An arginine on a loop of the target, a VOC domain-containing protein from Alphaproteobacteria, sits where the starting minibinder presents two aspartates from one helix. More arginines lie elsewhere in the site, along with a proline-rich loop.

Target sequence: MAQPTNRKAKVRHIAIKTPDPQRLADYYTKVYGLDVVLRRATGSVYLSDGDLCLALLPTRGECAPGIEHFGFHIQDPQEIADALEGMGMERPKGRPNDPPFAETRVCDPDGNMIDLSVHGFEMQEFQADRVRKAGVK

Starting binder: SVSLSDFSPDQQAAGKTLAKAFTEEEKEAIKNFNADELLALILKKGKEVAKVTPKPKQQKSFLNSLADKYDEYGPVGMLKALREIIELILAN

Modelled complex:
């Protein structure tokens, strides 16, 4: 019997490398009804279906298009770190102390990159991040 | 936070070359820029420098790494590196 708990990680983020983030964003908005929630100066476009953040990142001529990484909204990063260590894997390395999007990144046993976030890749966090950017000196 | 020391030596040298390309008007303007505005100007200037530098591949490599790290870590996680770039710009 599965417990109805918040311990289950949720897939909340996918990042796709594309030669043309705007063109690909138009496809996802037109065909699947996703919303654009952020455009970065880097050329990246972030979309949302209300739950999942789909990031469209430029290849910049350096890599093939395709899914680059995905992300879990997690409840307890210590519990995840302990589980990884118990499997003989490295504990997740921290990212800068105050990233609003993803706090750590790991690889699964086959090398797929995974972002981990206690904040869940939410649209409010994008809006709060932009307010903080306005005060950066 | 990501620091300029997290870039390769060739990328750091490209950043220094880029810093020398800023005009006095641009140096004054960046003092009031937020992280997005600063990154946009750095990418613009870097593309201009890449057209005239003897090392265009190093310039492009630096710009691509900067943009990738900005997407990965966000403006807050990039704050230290961006401030180090401002210091390089203002020192020239």
């Amino acid at each position: 019997m599965a417990q109805p708990t918040n311990r289950k990680a949720k897939v909340r983020h996918i990042a796709i490398k594309t030669p043309d983030p705007q063109r690909l964003a138009d496809y996802y908005t037109k065909v699947y009804g996703l919303d654009v929630v952020l455009r970065r100066a880097t050329g990246s476009v972030y979309l949302s279906d209300g739950d999942l953040c789909l990031a469209l990142l430029p290849t910049r001529g350096e890599c093939a298009p395709g899914i680059e990484h995905f992300g879990f909204h997690i409840q307890d990063p210590q519990e995840i770190a302990d589980a990884l260590e118990g499997m003989g894997m490295e504990r997740p390395k921290g990212r800068p102390n105050d990233p609003p999007f993803a706090e750590t990144r790991v690889c699964d046993p086959d090398g797929n990159m995974i972002d981990l976030s206690v904040h869940g890749f939410e649209m409010q966090e994008f809006q709060a991040d932009r307010v903080r950017k306005a005060g950066v000196k | 936070s990501v620091s300029l020391s997290d870039f390769s030596p060739d990328q750091q040298a490209a950043g220094k070359t880029l810093a020398k390309a800023f005009t006095e008007e641009e140096k004054e303007a960046i003092k009031n820029f937020n992280a997005d505005e600063l990154l946009a100007l750095i990418l613009k200037k870097g593309k201009e420098v890449a057209k005239v530098t003897p090392k265009p591949k190093q310039q492009k490599s630096f710009l691509n790494s900067l943009a990738d790290k900005y997407d990965e870590y966000g403006p807050v996680g990039m704050l230290k590196a961006l401030r180090e770039i401002i210091e390089l710009i203002l020192a020239n």

The structures and binding effects described here, however plausible, are only predictions.

That arginine is the target's R60. The binder's fourth helix forms salt bridges to it through D68 and D71, and D68 also pairs with the target's K17. Further along, binder E72 pairs with target R105, and binder Y73 rests on target P96. Each variant is compared with the working design, the best one so far.

The first variant makes two changes, D36E and E72D, and is computed to be favorable. Binder D36 only grazes the target, whereas the longer E36 lies against the target's R40 and A41 and hydrogen-bonds to the A41 backbone. The shorter D72 keeps the salt bridge to target R105 and gains both a salt bridge and a backbone hydrogen bond with R95. The binder also shifts, and either change could be responsible for the gain. Both enter the working design.

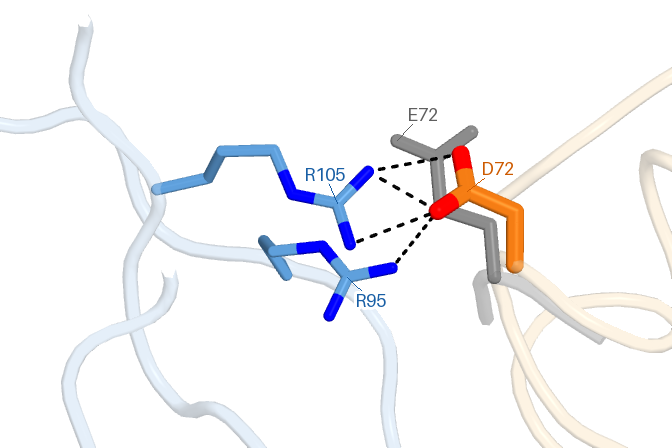
E72D beside R95 and R105, with the old side chain gray, the new one orange and the target's residues blue. Here and below, any dashes link polar atoms that lie close in one sampled model; only those that persist from model to model count as bonds in the text.

Combining K31Q, N64D, G74N and L82I is computed to be unfavorable. Binder N74 gains a hydrogen bond to the backbone of target P99, but D64 gives up the contacts with E62, and Q31 and I82 lose touch with the target's C-terminal tail. As the binder moves, its D68 also loses the salt bridge to target K17. One new hydrogen bond may be too little to offset these losses.

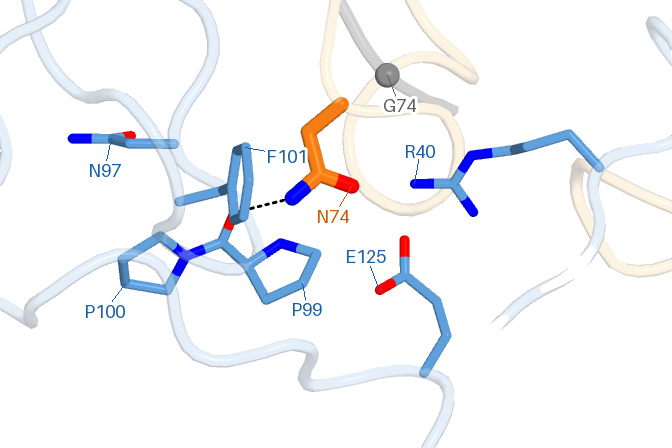
G74N with the target's R40, N97, P99, P100, F101 and E125.

For L43A with Y70W, the computed effect is strongly unfavorable. Binder Y70 normally lies against the target's R40 and T42, while L43 brushes A41 and T42. The variant has no reliable docked arrangement, so its new contacts are unknown. The larger indole may fit poorly, or trimming the leucine may loosen the binder's own packing.

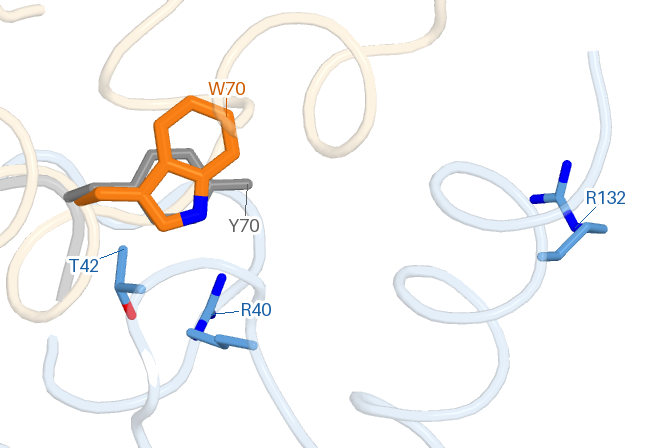
Y70W with the target's R40, T42 and R132.

E36T, L43F, D71Q and Y73F together are also computed to be highly unfavorable, and the binder cannot be placed with confidence. Binder D71 hydrogen-bonds to the target's T42 and S44 while pairing with R60, and a neutral glutamine cannot form that salt bridge. Threonine likewise lacks the reach of E36. Both are plausible costs, though the two phenylalanines may contribute.

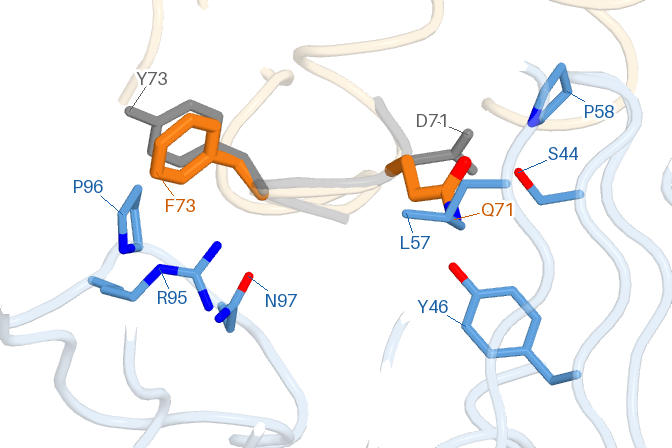
D71Q and Y73F, laid onto the earlier design's pose, with the target's S44, Y46, L57, P58, R95, P96 and N97.

Two changes to alanine, P75A and L82A, are computed to be very unfavorable. Binder position 75 trades a glancing contact with target R40 for one with D129. A82 no longer packs on target V136, and binder R83 loses its hydrogen bond there, although E36 gains a salt bridge to target R40. Proline often suits the start of a helix, so its removal may disturb the fifth helix.

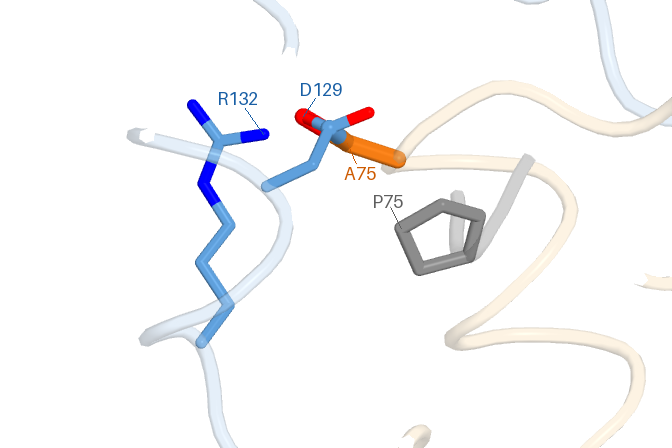
P75A near the target's D129 and R132, with the old binder laid onto the new pose.

Next come L39R and A40V, a pair computed to be strongly unfavorable. Both original binder residues sit lightly against the target's A41, and the variant yields no trustworthy complex. An added positive charge near target R40 could be repelled, and a branched valine could crowd a space that suits alanine.

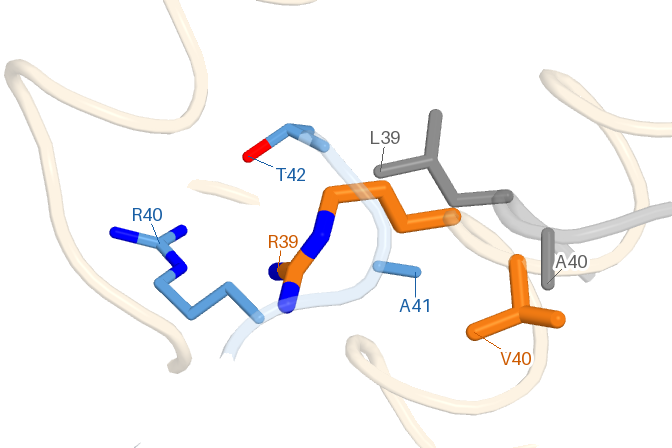
The binder's L39R and A40V with the target's R40, A41 and T42.

With E36R and G77L, the variant is computed to be markedly unfavorable, and its placement is uncertain. The first change reverses a charge beside the target's R40. The second puts a bulky side chain where glycine skims target P96. Repulsion and crowding are both reasonable suspects.

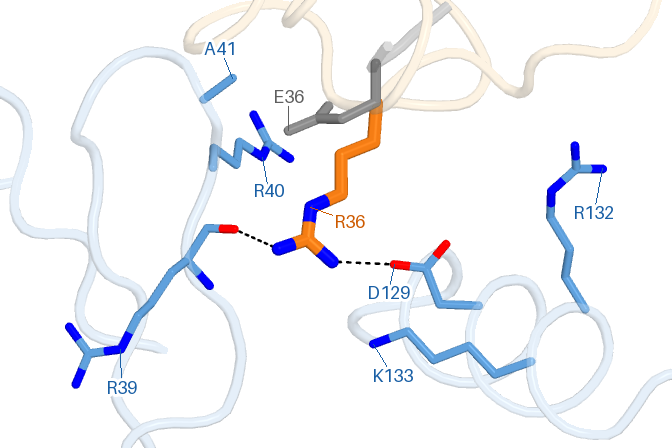
E36R with the target's R39, R40, A41, D129, R132 and K133.

The set N32L, L38F, D71E and R83M is computed to be heavily unfavorable. Binder E71 keeps the hydrogen bonds to the target's T42 and S44 and adds one to Y46, but loses the R60 salt bridge. Keeping a charge, then, does not guarantee keeping its partner. The other three positions lose their contacts with the target's V136 and K137, and in the shifted complex binder N64 and Y70 each lose a hydrogen bond.

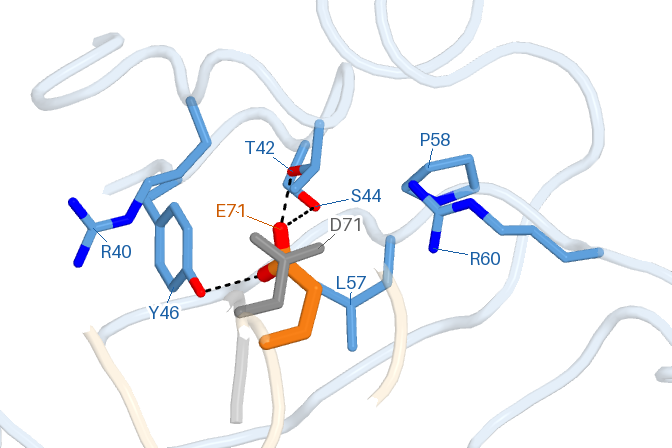
D71E with the target's R40, T42, S44, Y46, L57, P58 and R60.

Pairing G74D with R83Y is computed to be sharply unfavorable. Binder D74 makes only faint contact with target P96, and Y83 does not replace the arginine's hold on V136. The binder moves, its Y73 leaves P96, and its N64 and Y70 lose hydrogen bonds. Both replacements of G74 appear in unfavorable variants, suggesting that this turn may need glycine's flexibility.

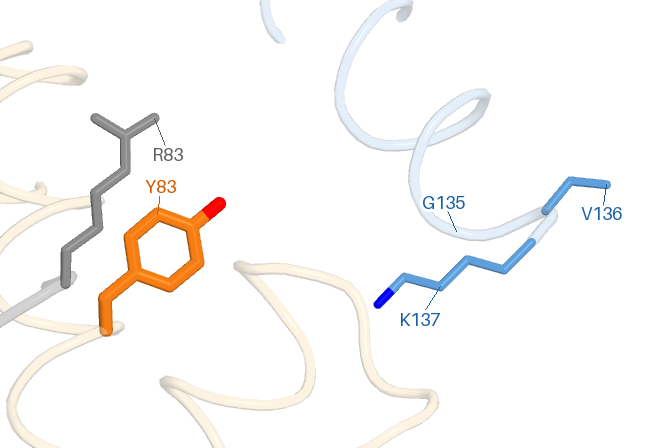
R83Y with the target's G135, V136 and K137.

L39M together with N64D is computed to be favorable. Binder M39 touches the target's A41 and T42 as lightly as leucine does, and D64 stays against R60 while letting go of E62. Elsewhere, binder E36 gains a salt bridge to target R40, L43 settles on T42 and P75 on R40, though E36's packing on A41 and Y70's backbone hydrogen bond are lost. An acid near R60 is chemically sensible, but N64D also appears in an earlier unfavorable variant and cannot be credited alone. Both changes are carried forward.

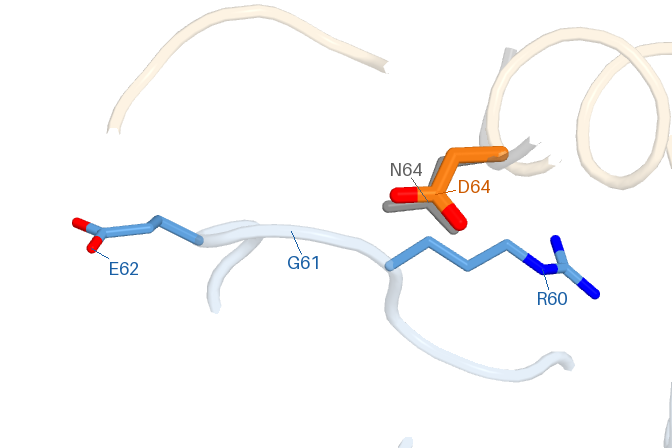
N64D with the target's R60, G61 and E62.

A variant carrying D64E and D72N is computed to be strongly unfavorable. Binder E64 still lies on target R60, but N72 retains only the backbone hydrogen bond to R95, losing the salt bridges to R95 and R105. The binder shifts, improving M39's packing while loosening that of D71, Y73 and P75. Asparagine is close to aspartate in shape, so the missing charge is a likely cost.

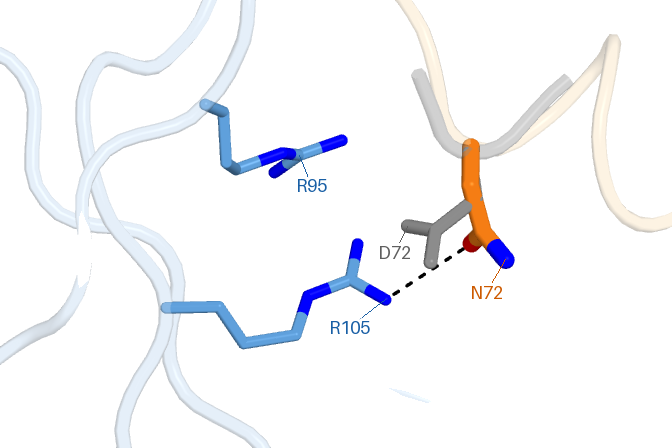
D72N with the target's R95 and R105.

When L41F, V52T, D64N and D72E are made together, the result is computed to be unfavorable. Binder positions 41 and 52 have no lasting target contact before or after, and N64 remains on target R60. E72 keeps the R105 salt bridge but drops the one to R95, and binder Y73 also leaves R95. This agrees with the first variant in suggesting that the shorter acid fits better here.

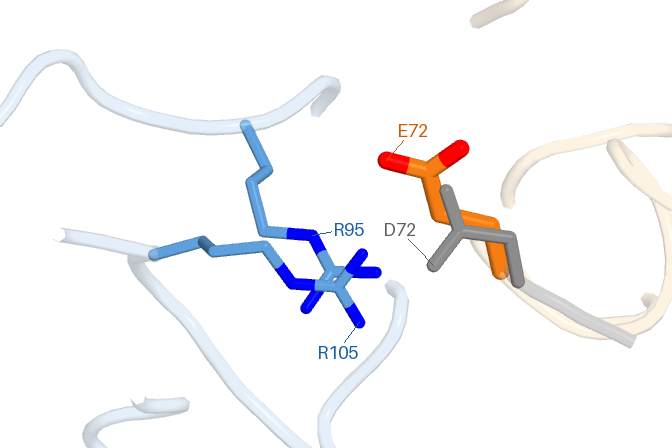
D72E with the target's R95 and R105.

S1A, I30T, A35L and D64E make a variant computed to be very unfavorable, with no dependable binding geometry. Of the original binder residues, only D64, against target R60, has substantial contact. The contacts do not explain so large an effect, and the changes at 30 and 35 might act through the binder's fold.

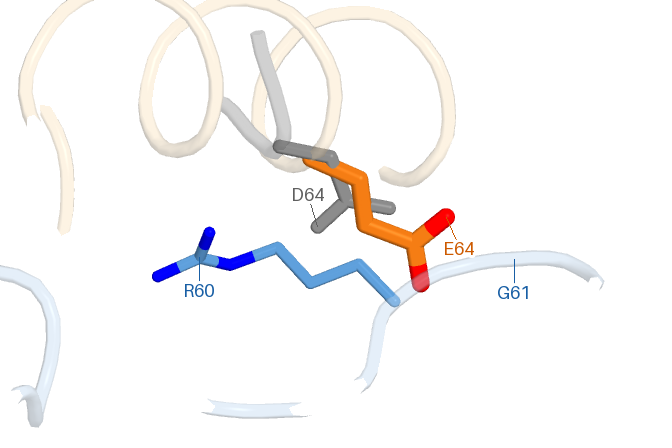
D64E with the target's R60 and G61.

The combination of S1G, V52T, G77A and L79E is computed to be favorable. Where binder G77 only brushes target N97, A77 packs on P96 and D98 and forms a backbone-to-backbone hydrogen bond with D98 as the binder repositions. G1, T52 and E79 make no steady contact, so the old leucine's packing on target A134 is lost. Alanine offers the clearest explanation, since a methyl group could fill a gap too small for leucine, but it is not tested alone. All four changes join the working design.

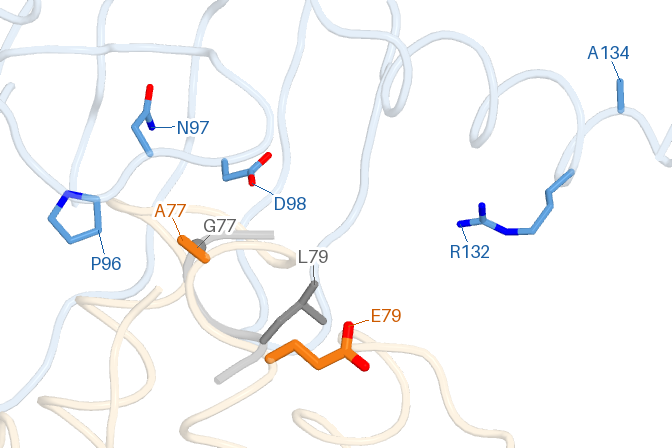
G77A and L79E with the target's P96, N97, D98, R132 and A134.

Introducing E36V and D71Y is computed to be severely unfavorable, and no convincing complex emerges. The changes remove the binder's carboxylates that pair with the target's R40 and R60. Valine cannot form a salt bridge, and tyrosine is probably too large for the polar spot beside target T42 and S44.

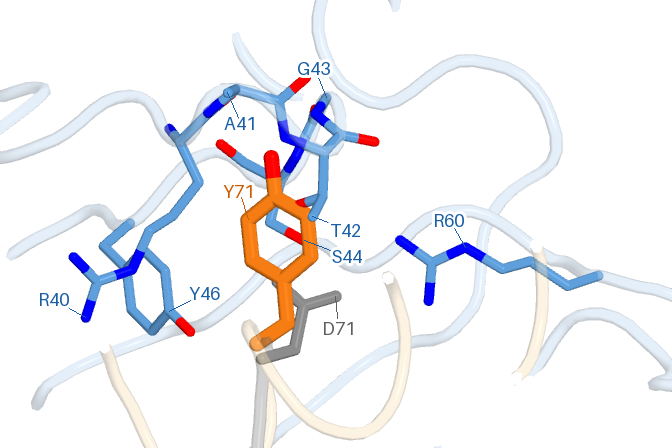
D71Y, laid onto the earlier design's pose, with the target's R40, A41, T42, G43, S44, Y46 and R60.

The computed effect of E36M with D72S is strongly unfavorable as well. Binder M36 keeps only a faint contact with target A41, losing the R40 salt bridge. S72 hydrogen-bonds to target R95 but cannot preserve the salt bridge to R105. In the shifted complex, binder D71 picks up R40, while A77 leaves P96 and D64 loses its hydrogen bond to G61. Neutral side chains appear to be poor substitutes for these acids.

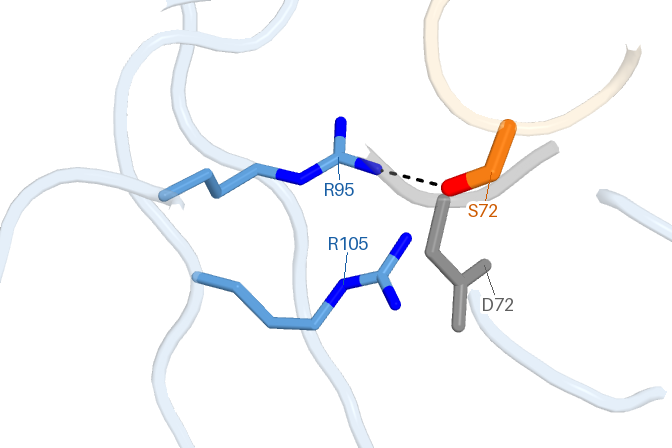
D72S with the target's R95 and R105.

D68Q alongside P75N is computed to be unfavorable. Binder Q68 still reaches the target's K17 and R60, but with hydrogen bonds in place of salt bridges. N75 hydrogen-bonds to target R40 and touches V131, giving up proline's packing on R40, P99 and E125. The binder shifts and gains two backbone hydrogen bonds, while A77 loses P96. The new polar contacts seem not to repay the lost charge and packing.

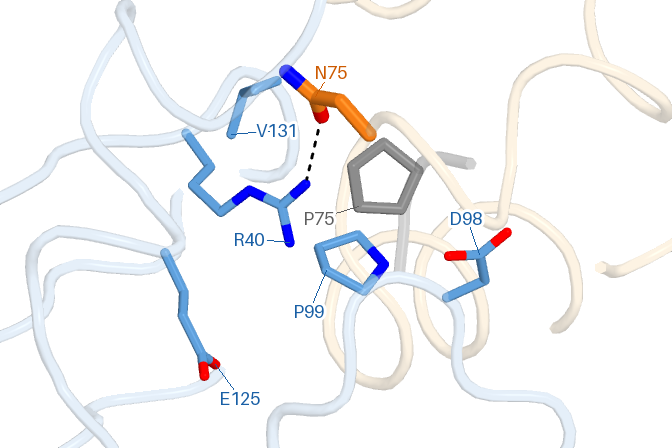
P75N with the target's R40, D98, P99, E125 and V131.

The best design overall carries S1G, D36E, L39M, V52T, N64D, E72D, G77A and L79E. It is computed to be far more favorable than the start, and its interface is predicted with confidence.

Final binder: GVSLSDFSPDQQAAGKTLAKAFTEEEKEAIKNFNAEELMALILKKGKEVAKTTPKPKQQKSFLDSLADKYDDYGPVAMEKALREIIELILAN

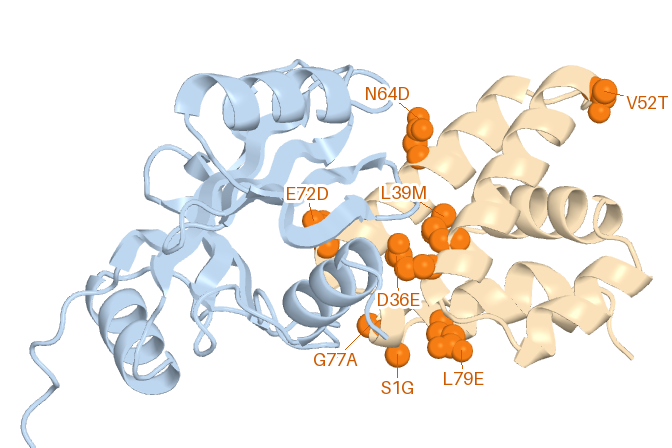
The whole final complex, with the target pale blue, the binder pale orange and the side chains that differ from the start as orange spheres.

For this target, the predictions favor acids of the right length facing its basic residues. On the binder, that means glutamate at 36 for target R40, and aspartate at 68 for K17 and R60, at 71 for T42, S44 and R60, and at 72 for R105. Aspartate also suits position 64, against target R60 and G61, on weaker evidence.

Around these charges, the predictions favor close packing. Binder M39, A67 and Y70 cover the target's R40 to T42 stretch. Y73, P75, V76 and A77 fit against its R95 to P99 loop, with glycine at the binder's 74 turn and backbone hydrogen bonds to target D98. Although no change is tested alone, the computed pattern argues against neutralizing the acids, lengthening the aspartates, adding positive charge near target R40, replacing binder G74 or P75, or adding bulk at 70, 71 or 77.